# Fitting a minibinder to a PD-(D/E)XK nuclease family transposase

A methionine sits just past the end of a strand in our target, a PD-(D/E)XK nuclease family transposase from Thermotogota. Around it lies a largely hydrophobic patch, with a helix on one side and charged residues along the rim. Our binder is an 80-residue miniprotein that meets this patch with two helices and the long loop between them.

Target sequence, possibly a single domain: MEKKYLNPLIDYTFKKVFGNEKHKEILIHFLNSLGIGSQGHKIADVRILDHTIEKRFRPNKNSIMDIKATFSNGEPVNIEVHILPYTHVAQRATYHLAKMYSDQAEQSDDDDKLHNTVVVNVLGHNQFEHDKIHSVYRMLDSKTCEKLCDTLEIHFLEMPKIGTSSQKLGKELTGWLLFLTDPGNQRTIELGKEVGEIGQAINLLEELSQSREERAIAEEREKALNDERSFGNVE

Starting binder: MKKKKKKKKKKERALQLAISILFGDDDGYNLFNDDELTEEDLKVMDKIYKQTGLKPKGKKNPNPKKAILKLFRFIIKLFS

Modelled complex:
């Protein structure tokens, strides 16, 4: 039996909704709901670097959104959103963060020009023993917890914890988590009426879900992903 | 074959140790569980501190961005 809504966690569908250049406010609102390196400032603009949405599944190649963002005070931030990574998640997130940050320094010896750098991991599995749905990792002294640097963050969203976690989240992030896991739920629909950007995302998902071509692409990618993980592709 | 597999395990452990030195959340969790540190682990950590210029626990880093860049380059090299 065919589902009413495509799964927004499948990278094709996720990118069609959040990577829509005609509706940049959707991505901006989502990123701001995470509280990315704010220091009291919000993301005001985004530019998505790779708009190519490949229809054919390739392991881990099309599961990343590269984003150049600007805070309201003009400061830049480089963001990668990793969609349903599965193996070696912490190691891969760290590698990507290190690569993004270090590549800036190869073009200048001036450490003050290094932009804020963030990796966001949207997980379909539990990665950590803690109870948090949303966790943020920063560069800290391992004993004193003093921030070594305030420009580097790794975020994890652990979707399966939505039903069990006692973590209190803001209204906006709660709305995005409900959209991602249960877009047809009455509460999700009502939140979309209160938060325009979530409502826009629901409308885009409906359009995608009513298209036979879009459904075929998204469902094939979901099947390929499930097959890959079911046949021992886990490290 | 055994030599290559043993070398791969050493690189993976060095990567875990490098990451665990610095990344934590507000509640004191780090990205990897540090269940038990061996004498070999401590030697690897000393090498990382020396190569990067990071100051060990409780000491100030006068140029934290430069030390972070050296650590990141060390991490990137372990993936190659």
């Amino acid at each position: 039996m065919e589902k009413k809504y495509l799964n927004p966690l499948i990278d094709y569908t996720f990118k069609k909704v959040f990577g829509n250049e005609k509706h940049k406010e959707i991505l901006i609102h989502f990123l701001n709901s995470l509280g990315i390196g704010s220091q009291g400032h919000k993301i005001a603009d985004v530019r998505i670097l790779d708009h190519t949405i490949e229809k054919r599944f390739r392991p881990n190649k099309n599961s990343i959104m590269d984003i150049k963002a600007t805070f309201s005070n003009g400061e830049p931030v480089n963001i990668e959103v990793h969609i349903l990574p599965y193996t070696h998640v912490a190691q891969r997130a760290t590698y990507h963060l290190a690569k993004m940050y270090s590549d800036q320094a190869e073009q200048s010896d001036d450490d003050d020009k290094l932009h804020n750098t963030v990796v966001v991991n949207v997980l379909g599995h539990n990665q950590f023993e803690h109870d948090k749905i949303h966790s943020v990792y920063r560069m800290l002294d391992s004993k004193t917890c003093e921030k070594l640097c305030d420009t580097l963050e790794i975020h994890f969203l652990e979707m399966p914890k939505i039903g069990t976690s006692s973590q209190k989240l803001g209204k906006e992030l709660t709305g995005w988590l409900l959209f991602l896991t249960d877009p047809g739920n009455q509460r999700t629909i009502e939140l979309g009426k209160e938060v325009g950007e979530i409502g826009q995302a629901i409308n885009l998902l409906e359009e995608l879900s009513q298209s036979r071509e879009e459904r075929a692409i998204a469902e094939e990618r979901e099947k390929a992903l499930n097959d890959e993980r079911s046949f021992g592709n886990v490290e | 074959m055994k030599k290559k597999k043993k070398k791969k395990k050493k690189k993976e452990r060095a990567l875990q140790l490098a990451i665990s030195i610095l990344f934590g959340d507000d509640d004191g969790y780090n990205l990897f569980n540090d269940d038990e540190l061996t004498e070999e682990d401590l030697k690897v950590m000393d090498k990382i501190y020396k190569q990067t210029g990071l100051k060990p626990k409780g000491k100030k880093n006068p140029n934290p961005k430069k030390a972070i860049l050296k650590l990141f380059r060390f991490i990137i090299k372990l993936f190659s």

Every complex here is a computer model, and every binding outcome is a prediction drawn from those models.

The methionine is the target's Met139, initially touched by the binder's Leu22, Phe23, Ile68 and Phe72. Throughout, positions up to 80 belong to the binder, and those from 90 upward to the target. Each variant is built on and compared with the baseline, the best design so far.

## p.Phe23Trp/p.Phe72Tyr

Incorporating p.Phe23Trp/p.Phe72Tyr is predicted to reduce affinity sharply. In the baseline, loop residue Phe23 rests on the target's Leu97, Met139 and Ile154, while Phe72, on the binder's last helix, meets Ala98, Tyr101, Met139 and Leu152. The variant has no reliable placement. Extra bulk or a buried hydroxyl could be responsible.

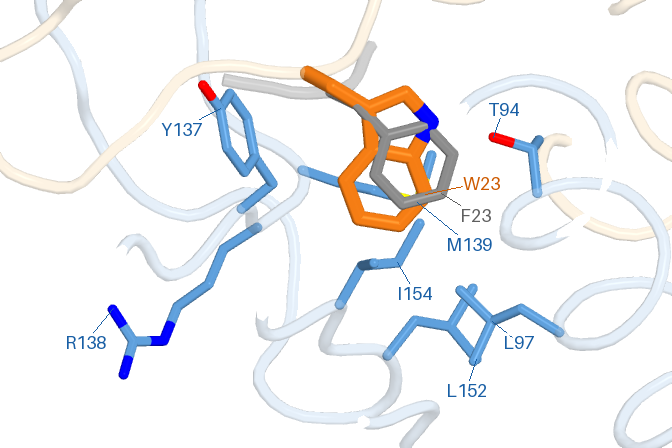
The p.Phe23Trp replacement near Leu97, Met139 and Ile154, with the old side chain gray, the new one orange and target residues blue. Here and below, any dashes link polar atoms that lie close in one sampled model; the discussion ignores those that don't recur across predictions.

## p.Ile68Thr/p.Phe79Val

Seemingly, this variant's predicted affinity is far below the baseline's. Ile68 ordinarily nestles among the target's Tyr101, Met139, Leu148, Cys149 and Leu152, and Phe79 covers Gln91 and Tyr95. Shrinking both helix residues plausibly sacrifices too much hydrophobic contact, and the model settles on no convincing complex.

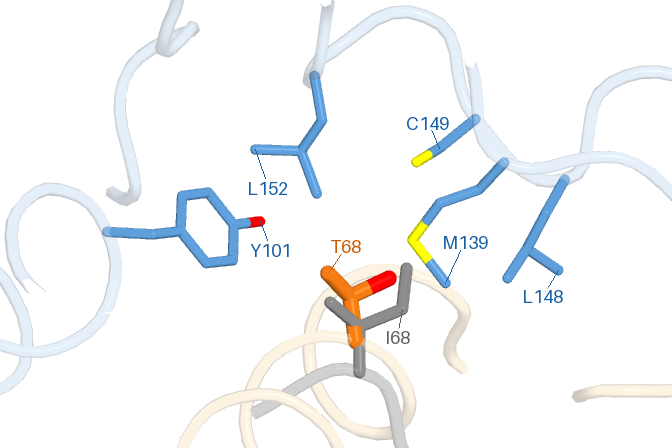
The p.Ile68Thr replacement beside Tyr101, Met139, Leu148, Cys149 and Leu152.

## p.Ile21Val/p.Phe23Tyr

This pair likely disfavors complex formation, by a wide computed margin. Ile21, on the first helix, only grazes the target's Leu140 and Ser142. With the variant's position uncertain, suspicion falls more on Tyr23, which would bring a hydroxyl into Phe23's nonpolar surroundings.

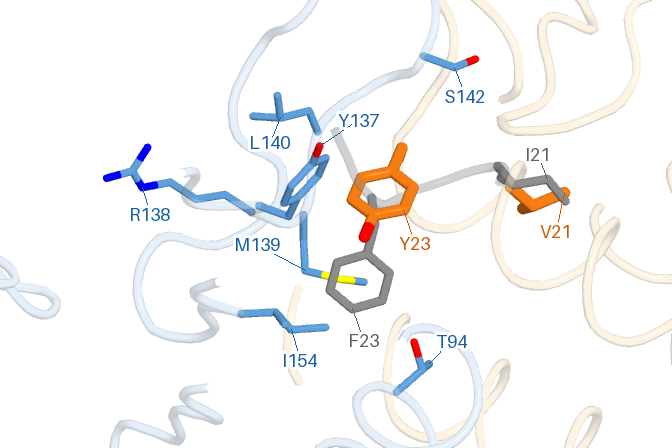
The p.Ile21Val/p.Phe23Tyr variant laid onto the baseline pose, near Met139, Leu140, Ser142 and Ile154.

## p.Phe23Leu/p.Leu31Glu

Incorporating these replacements is expected to cut affinity severely. Loop residue Leu31 normally lies against the target's Ala90, Phe128, Tyr137 and Phe156, an uninviting place for a carboxylate. Leu23 stays hydrophobic but gives up the ring. Either might explain why no dependable binding mode emerges.

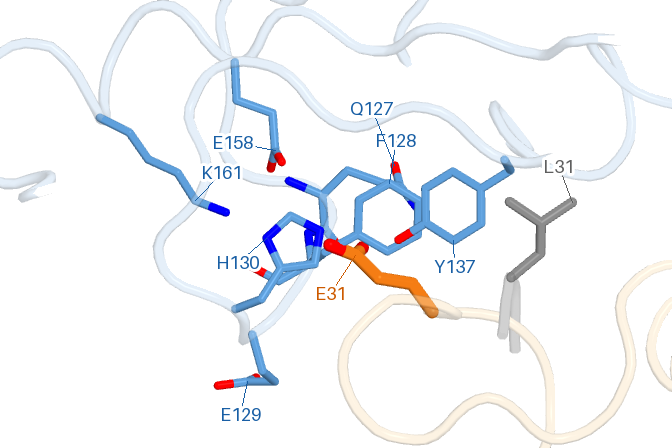
The p.Leu31Glu replacement laid onto the baseline pose, near Phe128, Tyr137 and Glu158.

## p.Leu69Lys/p.Lys77Asp

The variant's modelled affinity appears much lower than the baseline's. Leu69 touches the target's Tyr101, Ser102, Ala105 and Leu114, whereas Lys77, further along the same helix, has no lasting partner. The new complex is too uncertain to show whether the lost leucine or the reversed charge matters.

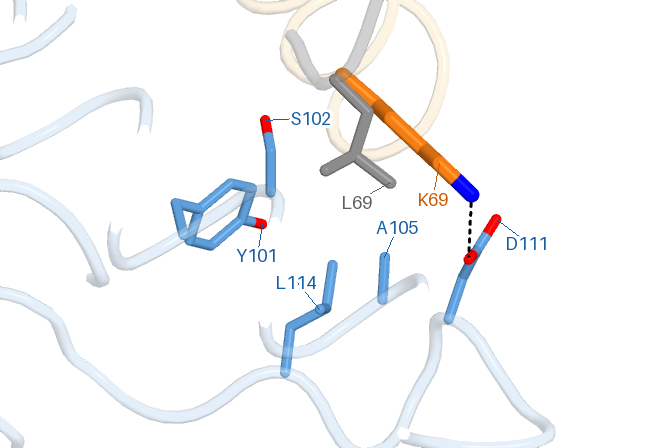
The p.Leu69Lys replacement near Tyr101, Ala105, Asp111 and Leu114.

## p.Lys57Pro/p.Ile76Val

These replacements likely favor complex formation, with a large predicted gain. Pro57 keeps the loop's contact with the target's Lys143, and Val76 retains Tyr95, Ala98 and Lys99. Elsewhere, Asn61 and Ile68 leave Leu148, and Ile68 also leaves Tyr101, so added contact is not the explanation. Proline may stiffen the loop and remove repulsion between lysines. This becomes the baseline.

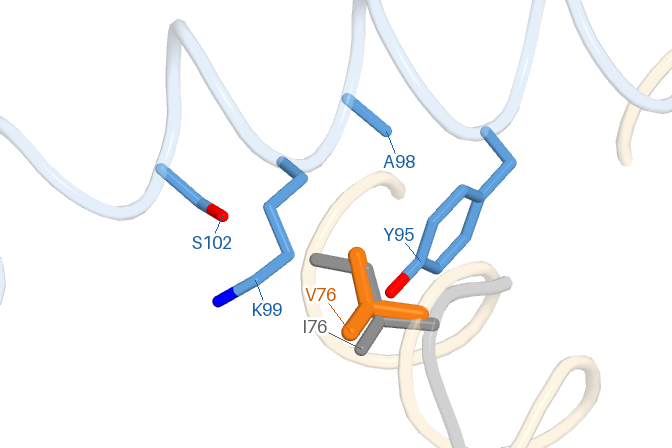
The p.Ile76Val replacement beside Tyr95, Ala98, Lys99 and Ser102.

## p.Lys60Ile/p.Asn63Thr

Incorporating p.Lys60Ile/p.Asn63Thr is predicted to weaken binding greatly. These loop positions only skim the target, Lys60 at Glu146 and Asn63 at Asp111, yet the variant finds no trustworthy pose. Such light contacts do not explain the loss; perhaps the turn into the last helix is disturbed.

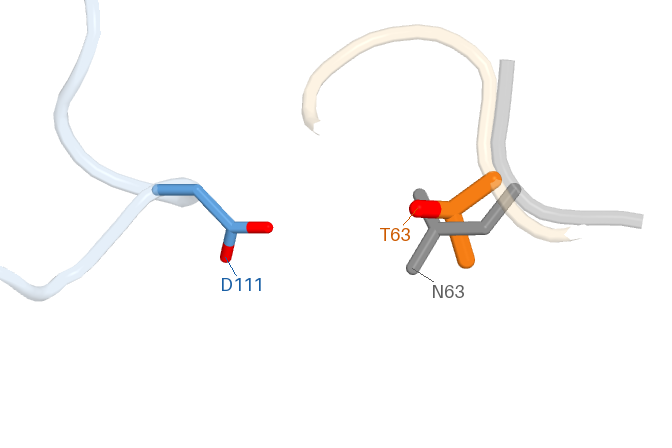
The p.Asn63Thr replacement near the target's Asp111.

## p.Phe23Val/p.Leu69Pro

Predicted affinity seems far lower for this variant than for the baseline, and its placement is unresolved. Valine probably cannot span Phe23's partners, now Leu97, Tyr137, Met139 and Ile154. Proline, lacking a backbone NH, may also distort the helix where Leu69 meets the target's Ser102 and Ala105.

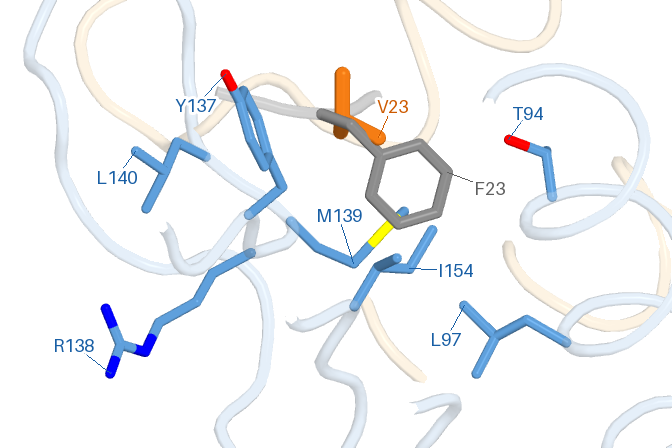
The p.Phe23Val replacement laid onto the baseline pose, near Leu97, Tyr137, Met139 and Ile154.

## p.Asp25Asn/p.Val76Ile

This combination likely favors complex formation, with a clear modelled improvement. Loop residue Asn25 stays against the target's Tyr137 but gives up aspartate's salt bridge to Lys132. The restored Ile76 meets the same residues as valine. Neutralizing part of an acidic loop may help, as may the extra carbon. Both carry forward, and the reversal hints that Pro57 supplied the earlier gain.

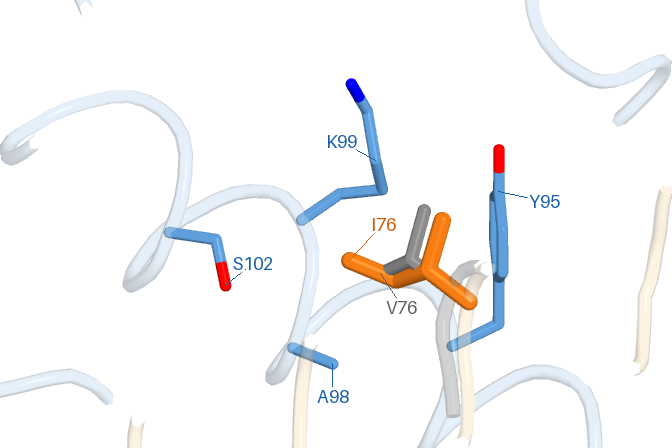
The p.Val76Ile replacement beside Tyr95, Ala98, Lys99 and Ser102.

## p.Asp27Glu/p.Lys65Ala

Incorporating this pair is expected to reduce affinity. Glu27 preserves the loop's salt bridge to the target's Lys132, but neighboring Asp26 loses its bridge to Arg138. Ala65 abandons lysine's faint contacts with Tyr101, Asp112 and Leu114. Although Leu69 gains Leu114, that apparently does not compensate.

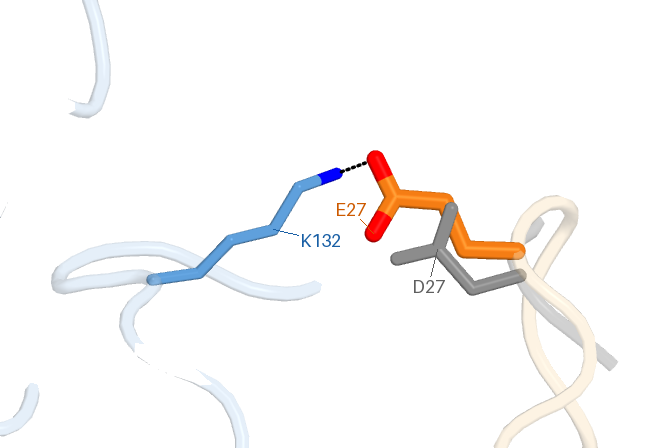
The p.Asp27Glu replacement next to the target's Lys132.

## p.Leu22His/p.Asn30Met

This variant's computed affinity appears lower than the baseline's. At the end of the first helix, His22 exchanges leucine's packing on Met139 for hydrogen bonds to the target's Leu140 backbone. Loop residue 30 moves from brushing Tyr137 to resting on Ser142. Asn61 and Ile68 recover their earlier contacts, but Phe23 loses Tyr137 and Ile75 loses Thr94, suggesting an unhelpful shift across the site.

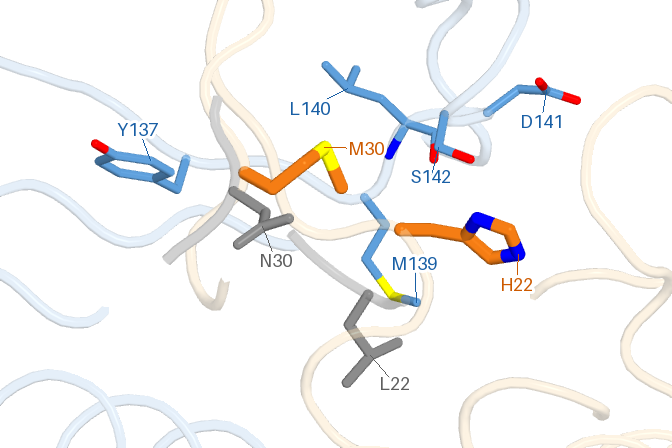
The p.Leu22His/p.Asn30Met replacements near Tyr137, Met139, Leu140 and Ser142.

## p.Phe72Leu/p.Arg73Asn

These replacements likely disfavor complex formation in the model. Leu72 keeps the target's Ala98, Tyr101 and Leu152 but no longer reaches Leu97 or Met139, and Ile68 loses Cys149. Asn73 hydrogen-bonds to Ser102, which arginine only brushed, and Phe23 picks up Leu152. These gains seem insufficient to offset a less well filled core.

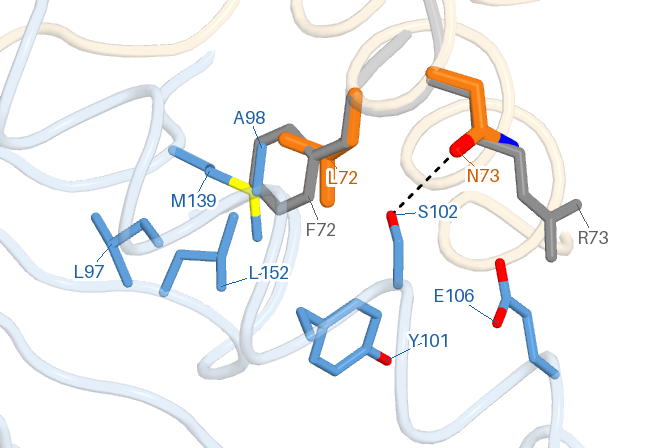
The p.Phe72Leu/p.Arg73Asn replacements near Leu97, Tyr101, Ser102 and Met139.

## p.Ile19Ala/p.Pro64Ile

Incorporating p.Ile19Ala/p.Pro64Ile is predicted to lower affinity. Ile19 anchors the first helix against the target's Gln91 and Thr94, while alanine scarcely reaches Thr94. Ile64 retains proline's contact with Leu148, and Ile68 and Leu69 gain Tyr101 and Leu114, respectively. The lost packing is a plausible cause, though proline may also help start the last helix.

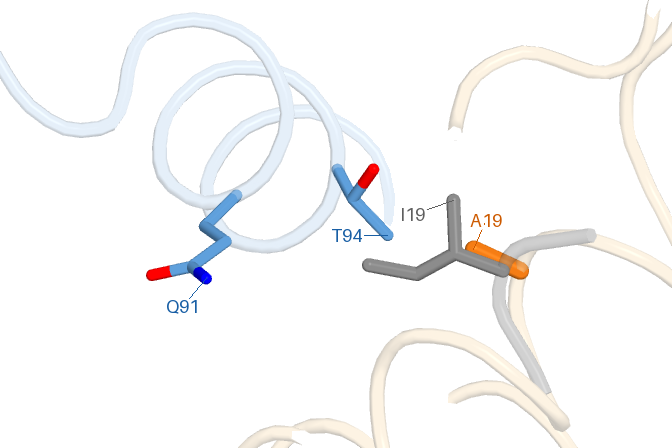
The p.Ile19Ala replacement facing Gln91 and Thr94.

## p.Leu22Ala/p.Gly24Ser

Seemingly, this variant's predicted affinity exceeds the baseline's. Ala22 relinquishes leucine's packing on the target's Met139, only grazing it, Arg138 and Leu140. Ser24 preserves glycine's backbone hydrogen bond with Arg138, and Leu69 gains Leu114. A smaller residue 22 may let the binder settle, or serine may steady the loop. Both join the baseline.

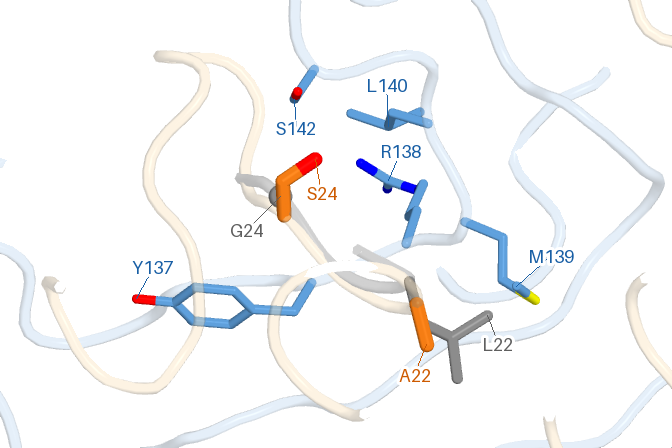
The p.Leu22Ala/p.Gly24Ser replacements alongside Arg138, Met139 and Leu140.

## p.Asp26Glu/p.Leu69Lys

This pair likely leaves complex formation about unchanged in the model, so the baseline stays. Glu26 drops the salt bridge to the target's Arg138 and brushes Leu140 and Cys145. Lys69 keeps only Ala105 among leucine's partners but forms a bridge to Asp111, possibly balancing the losses. Lysine is therefore tolerable here, which points to p.Lys77Asp or the different background for the earlier setback.

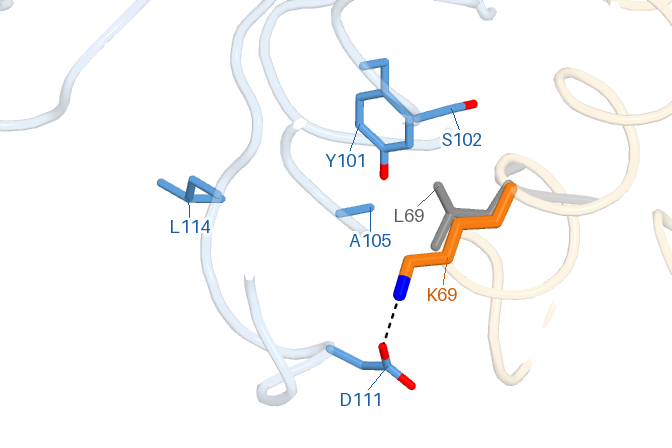
The p.Leu69Lys replacement with Tyr101, Ala105, Asp111 and Leu114.

## p.Ile68Asp/p.Leu71Ile

Incorporating these replacements is expected to reduce affinity drastically. Ile68 sits against the target's Met139 and Cys149, while Leu71 only skirts Met139. No credible pose results. Burying a charge is the likelier problem, consistent with the earlier variant carrying polar Thr68.

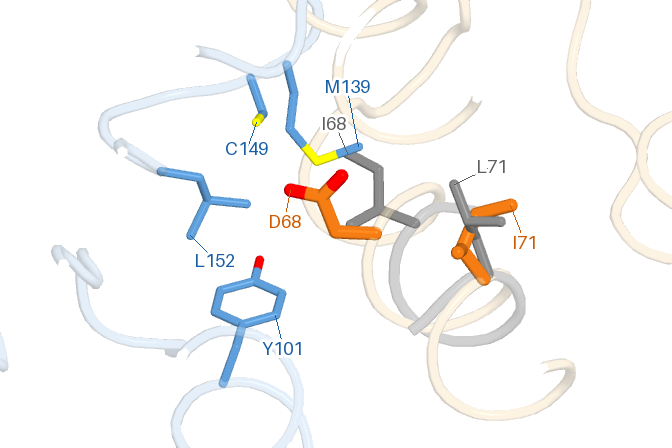
The p.Ile68Asp/p.Leu71Ile variant laid onto the baseline pose, near Tyr101, Met139, Cys149 and Leu152.

## p.Tyr29Phe/p.Leu31Met

This variant's computed affinity appears about equal to the baseline's, and neither replacement is kept. Phe29 touches the target's Tyr137 as lightly as tyrosine does. Met31 retains Ala90, Phe128, Tyr137 and Phe156 and adds Ile154, suggesting that this pocket accepts another flexible, nonpolar side chain.

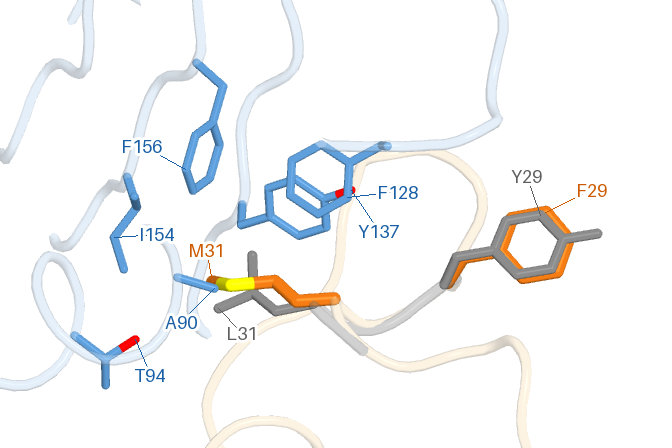
The p.Tyr29Phe/p.Leu31Met replacements near Phe128, Tyr137, Ile154 and Phe156.

## p.Leu15Thr/p.Phe72Trp

These replacements likely disfavor complex formation, with a steep predicted drop. Thr15 loses the first helix's leucine contact with the target's Gln91. Trp72 keeps all of phenylalanine's partners, but Phe23 loses Thr94 and Leu69 loses Ser102. The larger ring may wedge its neighbors away, though Thr15 could share the blame.

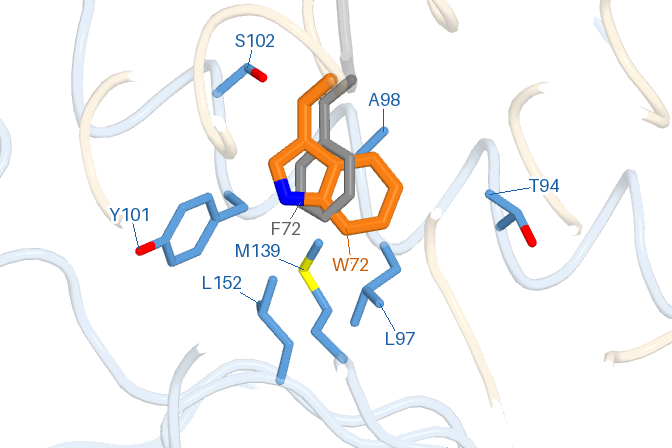
The p.Phe72Trp replacement among Leu97, Ala98, Tyr101, Met139 and Leu152.

## The resulting design

The best design carries p.Leu22Ala/p.Gly24Ser/p.Asp25Asn/p.Lys57Pro. It is predicted to bind far better than the starting binder, with a confidently modelled interface.

Final binder: MKKKKKKKKKKERALQLAISIAFSNDDGYNLFNDDELTEEDLKVMDKIYKQTGLKPPGKKNPNPKKAILKLFRFIIKLFS

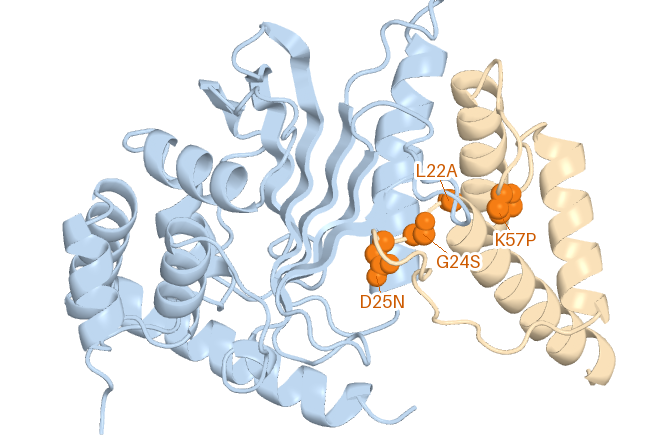
The final complex, with the target pale blue, the binder pale orange and side chains that differ from the start as orange spheres.

## What this target wants

The predictions favor a close-fitting hydrophobic core around the target's Met139: phenylalanine at binder positions 23 and 72, with isoleucine at 68. Leucine or methionine suits position 31, against Phe128 and Phe156. Leu15, Ile19, Phe32, Ile75, Ile76 and Phe79 extend the packing along the target helix.

Around that core, the favored design has small Ala22, a backbone hydrogen bond from Ser24 to Arg138, neutral Asn25, and Pro57 beside Lys143. Asp26 and Asp27 pair with the target's Arg138 and Lys132. Position 69 can take leucine or, alongside Glu26, lysine.

The models argue against resizing either central phenylalanine, putting polar or acidic groups at 68 or charge at 31, shortening the helices' hydrophobic anchors, and casually altering the turn at 60 to 63. Because the replacements come in pairs, each of these individual preferences remains an inference.